User: A lone methionine sits among the helix and strand residues of this site on a type II toxin-antitoxin system HicB family antitoxin from Oscillatoriophycideae.

The target is: MKNMMEYKGYFASVSYSDEDNIFYGKVEYIRSLISFEGNDVTSLRLNFQEAVDDYITMCEEKGIEPEKSFEGSFKVKTDK

The starting nanobody is: EVQLVESGGGLVQAGGSLRLSCVASGIDVSTALLAWYRQPPGNERDWVATIRGGSKIHADSVKGRFTVSRDNAKNTLYLQMNSLEPEDTATYYCWDKASNIWGQGTLVTVSS

In silico complex, binder last:
Amino acid sequence: MKNMMEYKGYFASVSYSDEDNIFYGKVEYIRSLISFEGNDVTSLRLNFQEAVDDYITMCEEKGIEPEKSFEGSFKVKTDK
Amino acid sequence: EVQLVESGGGLVQAGGSLRLSCVASGIDVSTALLAWYRQPPGNERDWVATIRGGSKIHADSVKGRFTVSRDNAKNTLYLQMNSLEPEDTATYYCWDKASNIWGQGTLVTVSS
Repeated sequence: MKNMMEYKGYFASVSYSDEDNIFYGKVEYIRSLISFEGNDVTSLRLNFQEAVDDYITMCEEKGIEPEKSFEGSFKVKTDK
Repeated sequence: EVQLVESGGGLVQAGGSLRLSCVASGIDVSTALLAWYRQPPGNERDWVATIRGGSKIHADSVKGRFTVSRDNAKNTLYLQMNSLEPEDTATYYCWDKASNIWGQGTLVTVSS
């Protein structure tokens, strides 16, 4: 299984929390922390997509330009 | 009718911790999109964190230090604030997106 989900140009890792017995993920390559969890991969993916939509909407309502994954990945590219 | 009531603010030393609560009525915290905002003295209200369903979003300025959470049984939203800095001094508000209702705010003062 690939460890990254993609939605609207955002990428998210998939992990398992042994302590909490739950799948979780976060959006990579951005400065803001967008995280989500689910009991299975299907719910995790839905929660990921919903979180991205919520982030974009919040940014628009507040006049903040949403971080783009490419901007977030700038840090990764420079570290090669 | 939606009502949100914040509490838990106070004076805390830098490096300290504080947990804010937001008791909701008229909405179901388990499904609502709820957020914490803060307004530093003399400044505009600034977004802190958002929670909805199984997801959480934290602003870069607070990630790793603040965690939004909820207790569905108490219909209550929380903000756990750790490693507090003087720059975190503000009135903290909870907000429900669907109703566009704000709480009255709770003041957090972080001293050095």

Model: Every structure and outcome here is computed, not measured. Numbering runs sequentially along each chain, without an antibody scheme.

User: Binder R52 salt-bridges target E50 and D54, while binder G53 has no steady contact. Would R to H at position 52 plus G to R at position 53 improve the binder?

Model: Probably, yes, and this becomes the baseline. H52 hydrogen-bonds to target D54, and R53 salt-bridges target E50. Giving each acid its own partner may help, but neither substitution earns credit alone.

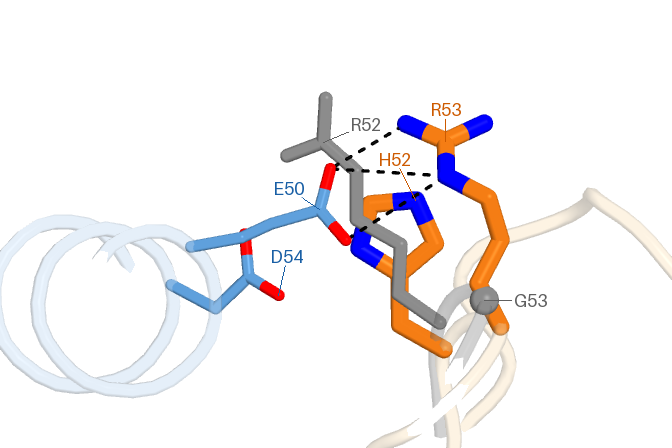
R to H at position 52 and G to R at position 53, with old side chains gray, new ones orange, and target E50 and D54 blue. The close-ups each come from a single predicted structure, whose polar contacts are dashed; the text counts only contacts that most of the models share.

User: Binder I57 rests against target I34 and Y55. Is binding worse after I to T at position 57?

Model: Yes, it is predicted to be far worse. Threonine keeps only target I34, and is probably too small and polar for this hydrophobic patch.

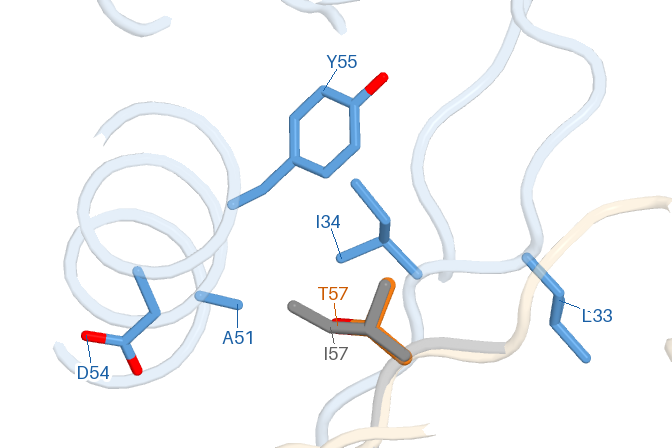
I to T at position 57, near target I34 and Y55.

User: Next to that isoleucine, binder H58 pairs backbones with target L33. Does I to V at position 57 plus H to G at position 58 tighten binding?

Model: No, predicted binding is far weaker. Both positions keep their contacts, but binder S55 loses target F36, and binder K63 loses target L33 and its hydrogen bond to target R31. Reduced bulk, added flexibility or both may be responsible.

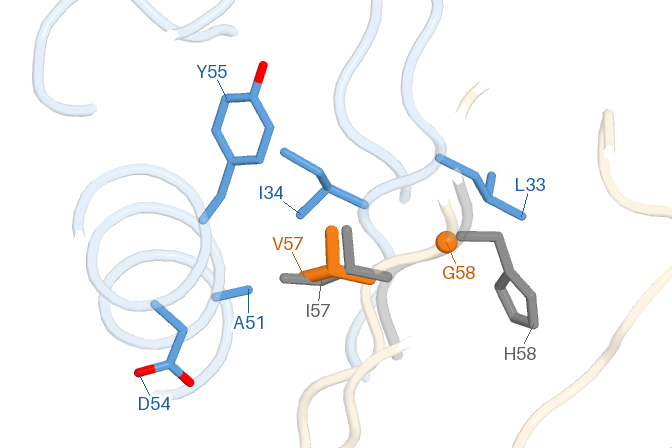
I to V at position 57 and H to G at position 58, near target L33, I34 and Y55.

User: Binder S55 touches target F36 and A51, and binder K56 pairs backbones with target S35. Would S to Y at position 55 plus K to R at position 56 make binding worse or better?

Model: Worse, by prediction. Tyrosine adds target N47, E50 and a hydrogen bond to D54, but binder H52 loses target E50, suggesting crowding.

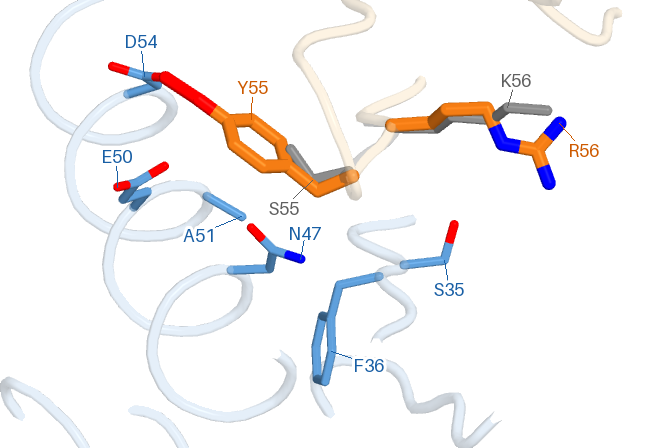
S to Y at position 55 and K to R at position 56, near target S35, F36 and D54.

User: Binder G54 pairs backbones with target E37. Would G to Y at position 54 help?

Model: Probably, yes, so it joins the baseline. Tyrosine preserves that pairing and reaches target N47, plausibly burying more surface.

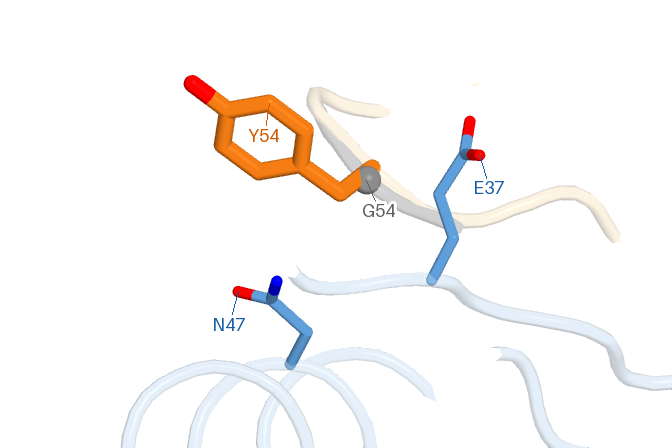
G to Y at position 54, near target E37 and N47.

User: Binder L33 touches target D54, and binder H58 pairs with the target's own L33. Is binding worse after L to N at position 33 plus H to R at position 58?

Model: Yes, much worse in the prediction. Arginine keeps the pairing and leans on target L33, but binder N33 and H52 largely lose their packing against target D54. That loss may matter, though this round cannot separate the substitutions.

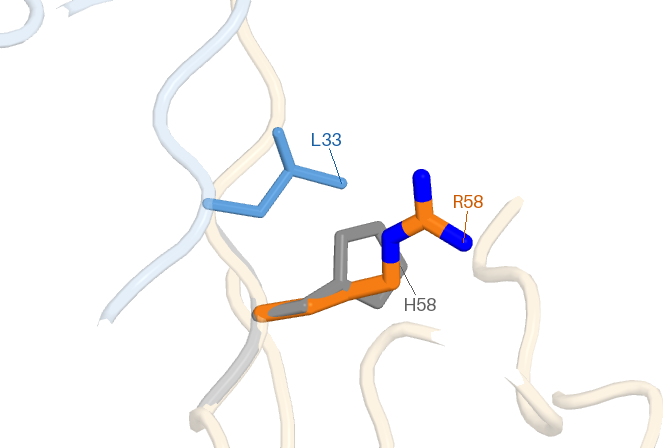
H to R at position 58, near target L33.

User: Binder K56 bonds to target S35 through its backbone. Does K to T at position 56 tighten binding?

Model: No, predicted binding is essentially unchanged, and lysine stays. The bond persists, presumably because it needs no particular side chain.

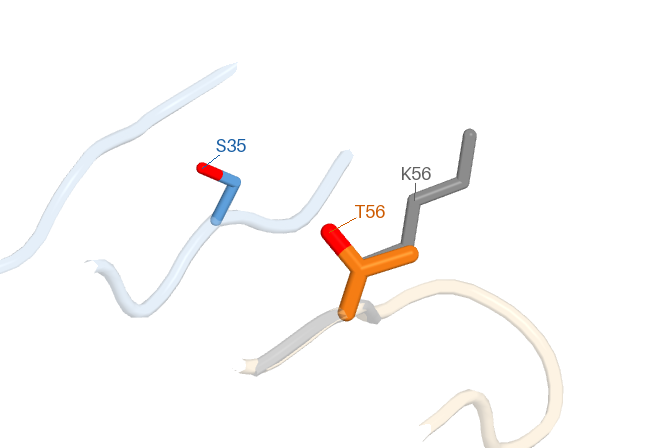
K to T at position 56, near target S35.

User: Binder T50 only grazes the methionine, target M58. Would T to V at position 50 make binding worse or better?

Model: Better, as modelled, and valine enters the baseline. It settles against target M58, as does binder Y37. Binder D46 gains target K62 and binder W47 gains target Y55, although binder K97 loses its salt bridge to target E61. Replacing a hydroxyl with a methyl likely suits the nonpolar methionine.

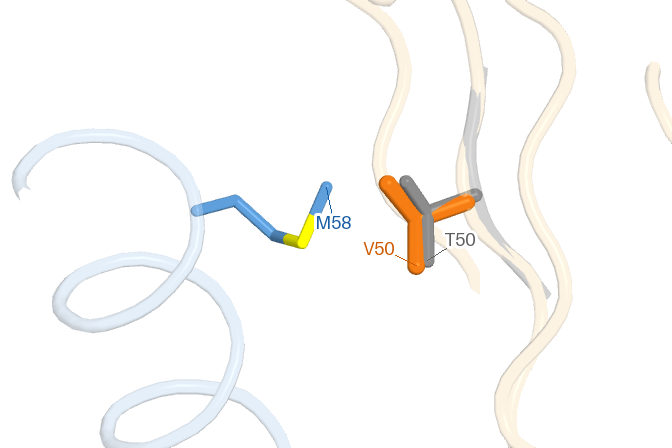
T to V at position 50, near target M58.

User: Binder H52 touches target E50 and D54, and binder Y54 touches target E37 and N47. Would H to R at position 52 plus Y to G at position 54 help?

Model: Probably not; it looks worse. Arginine salt-bridges target D54, while glycine keeps only the backbone pairing. Losing tyrosine's packing probably contributes, given its earlier benefit alone.

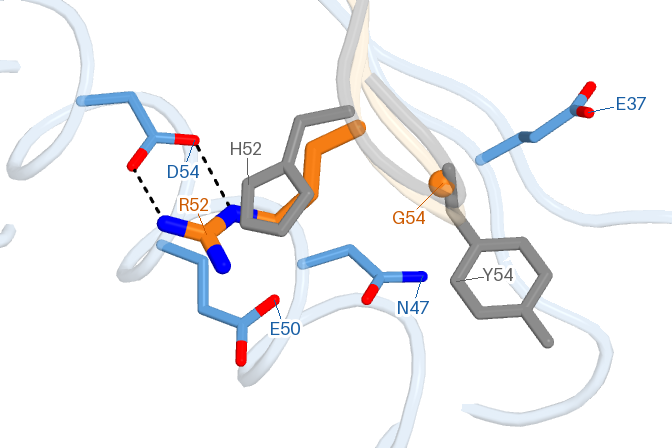
H to R at position 52 and Y to G at position 54, near target E37, N47, E50 and D54.

User: Binder S55 still meets target F36 and A51. Is binding worse after S to Y at position 55 alone?

Model: Yes, it is expected to be far worse. Tyrosine adds target E50 and D54, but the contacts recently gained by binder Y37, D46 and W47 disappear. Its bulk may shift the binder against the helix.

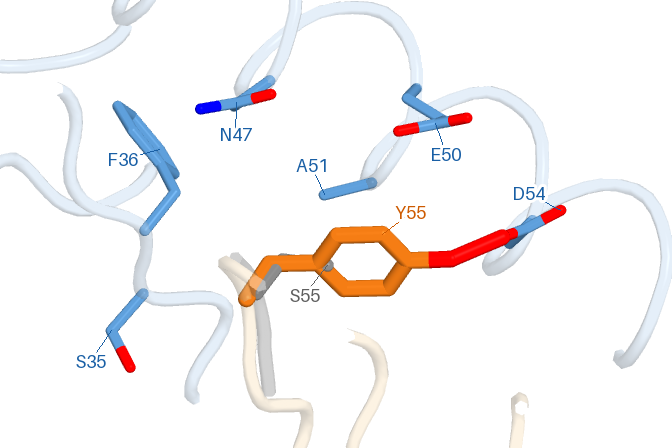
S to Y at position 55, near target F36, E50, A51 and D54.

User: Binder R53 salt-bridges target E50. Does R to H at position 53 strengthen binding?

Model: No, computed binding is about the same, and arginine stays. Histidine touches and hydrogen-bonds to that glutamate, apparently compensating.

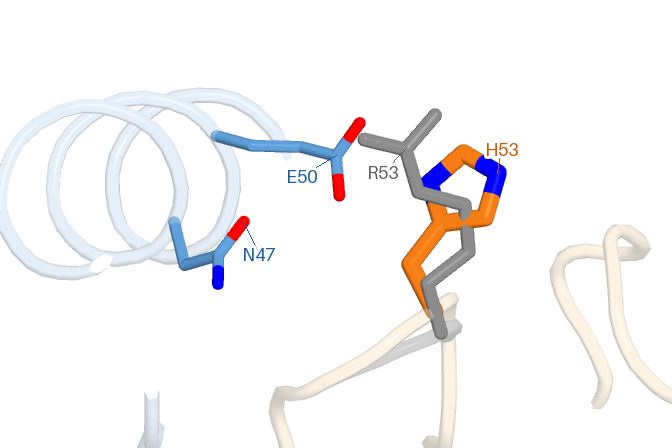
R to H at position 53, near target N47 and E50.

User: Binder K97 lies against target T57. Would K to Q at position 97 make binding worse or better?

Model: Neither, by prediction, so the baseline stands. Glutamine scarcely reaches target T57, suggesting that contact matters little.

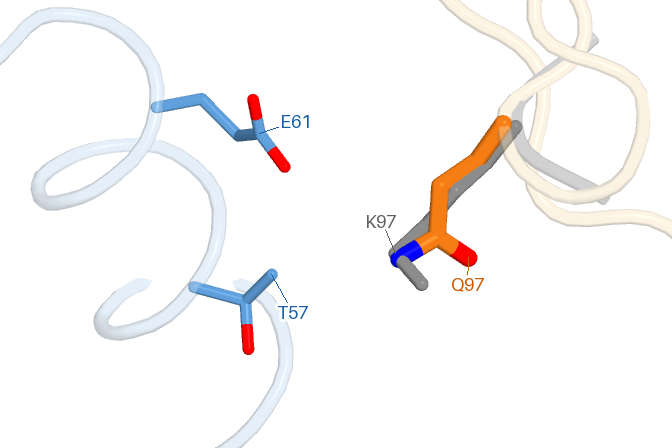
K to Q at position 97, near target T57 and E61.

User: Binder K56 pairs with target S35, and binder I57 touches target I34, D54 and Y55. Would K to R at position 56 plus I to F at position 57 help?

Model: Probably not; it looks worse. Arginine keeps the pairing, and phenylalanine trades target D54 for M58. Despite gains elsewhere, binder Y37 loses that methionine, and binder W47 loses its hydrogen bond to it. The ring may be too large.

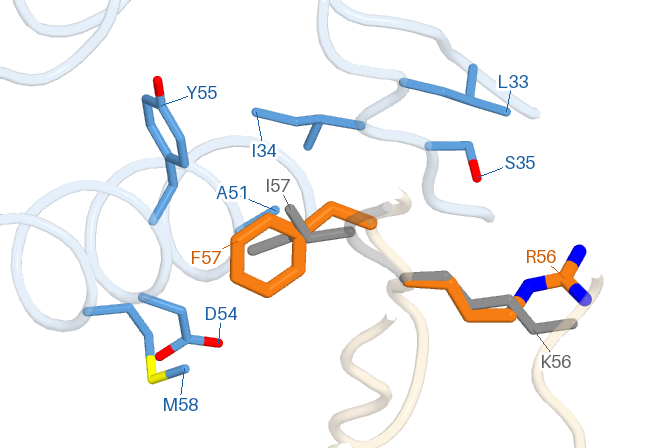
K to R at position 56 and I to F at position 57, near target I34, S35, Y55 and M58.

User: Is binding worse after just K to R at position 56, opposite target S35?

Model: No, it is predicted to be about the same, and lysine stays. The backbone bond holds, and the result points to phenylalanine as the previous round's problem.

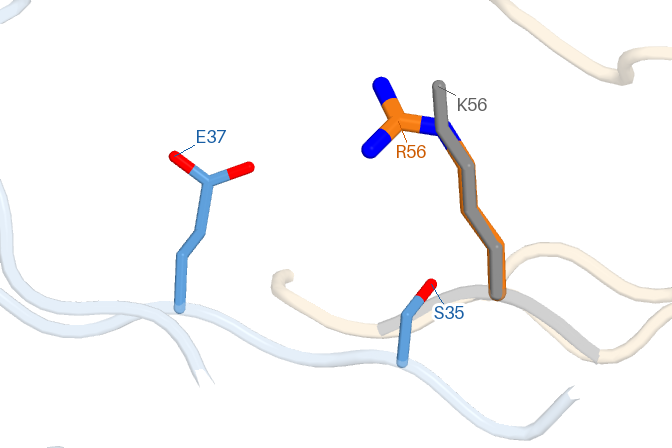
K to R at position 56, near target S35 and E37.

User: Binder H58 both touches target L33 and pairs with its backbone. Does H to P at position 58 tighten binding?

Model: No, modelled binding is far weaker. Proline still touches that leucine but loses the hydrogen bond, probably because it lacks an amide hydrogen. Binder D60 also approaches the like-charged target E67.

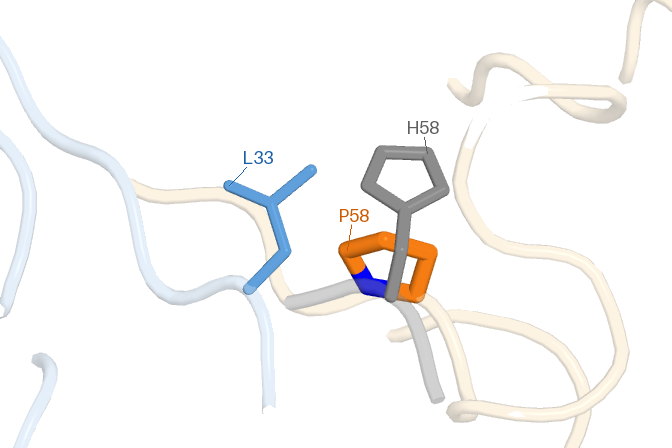
H to P at position 58, near target L33.

User: Binder K56 still pairs with target S35. Would K to F at position 56 make binding worse or better?

Model: Neither, as predicted, so the baseline stands. Phenylalanine keeps the pairing and touches target E37, but binder Y54 stops packing there and binder S55 loses target F36, perhaps cancelling the gain.

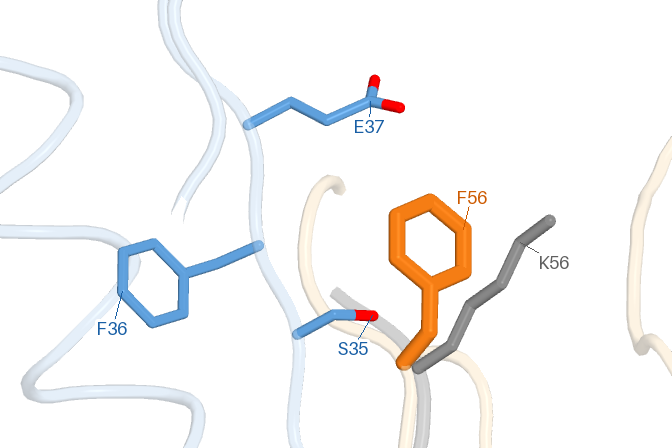
K to F at position 56, near target S35, F36 and E37.

User: Which design comes out best?

Model: The best is: EVQLVESGGGLVQAGGSLRLSCVASGIDVSTALLAWYRQPPGNERDWVAVIHRYSKIHADSVKGRFTVSRDNAKNTLYLQMNSLEPEDTATYYCWDKASNIWGQGTLVTVSS

It carries T to V at position 50, R to H at position 52, G to R at position 53 and G to Y at position 54, and is predicted to bind far better than the start.

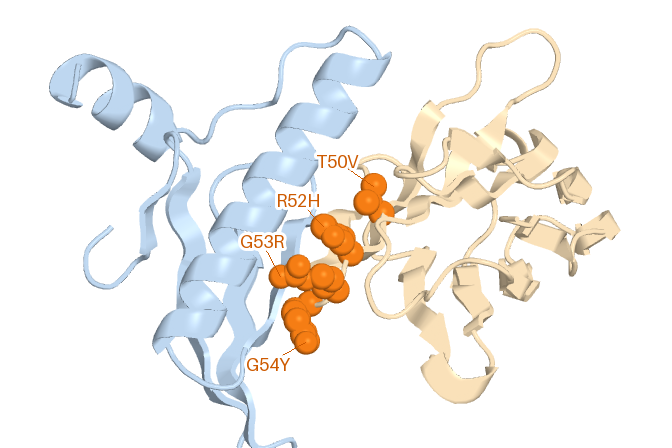
The final complex, with the target pale blue, the binder pale orange and the substituted side chains as orange spheres.

User: What does this target want from a binder?

Model: The predictions favor a CDR2 whose backbone at positions 54, 56 and 58 pairs with target E37, S35 and L33. Along that stretch they prefer tyrosine at 54, a small serine at 55 and isoleucine at 57. Against the helix, they favor nonpolar valine at 50, joining binder Y37 and W47 around target M58, and polar partners at 52 and 53 for target D54 and E50.

Binder positions 56 and 97 tolerate the substitutions tried. The predictions disfavor tyrosine at 55, threonine and probably phenylalanine at 57, and proline at 58. Asparagine at 33, valine at 57, and glycine or arginine at 58 are suspect too, though they appear only in paired substitutions.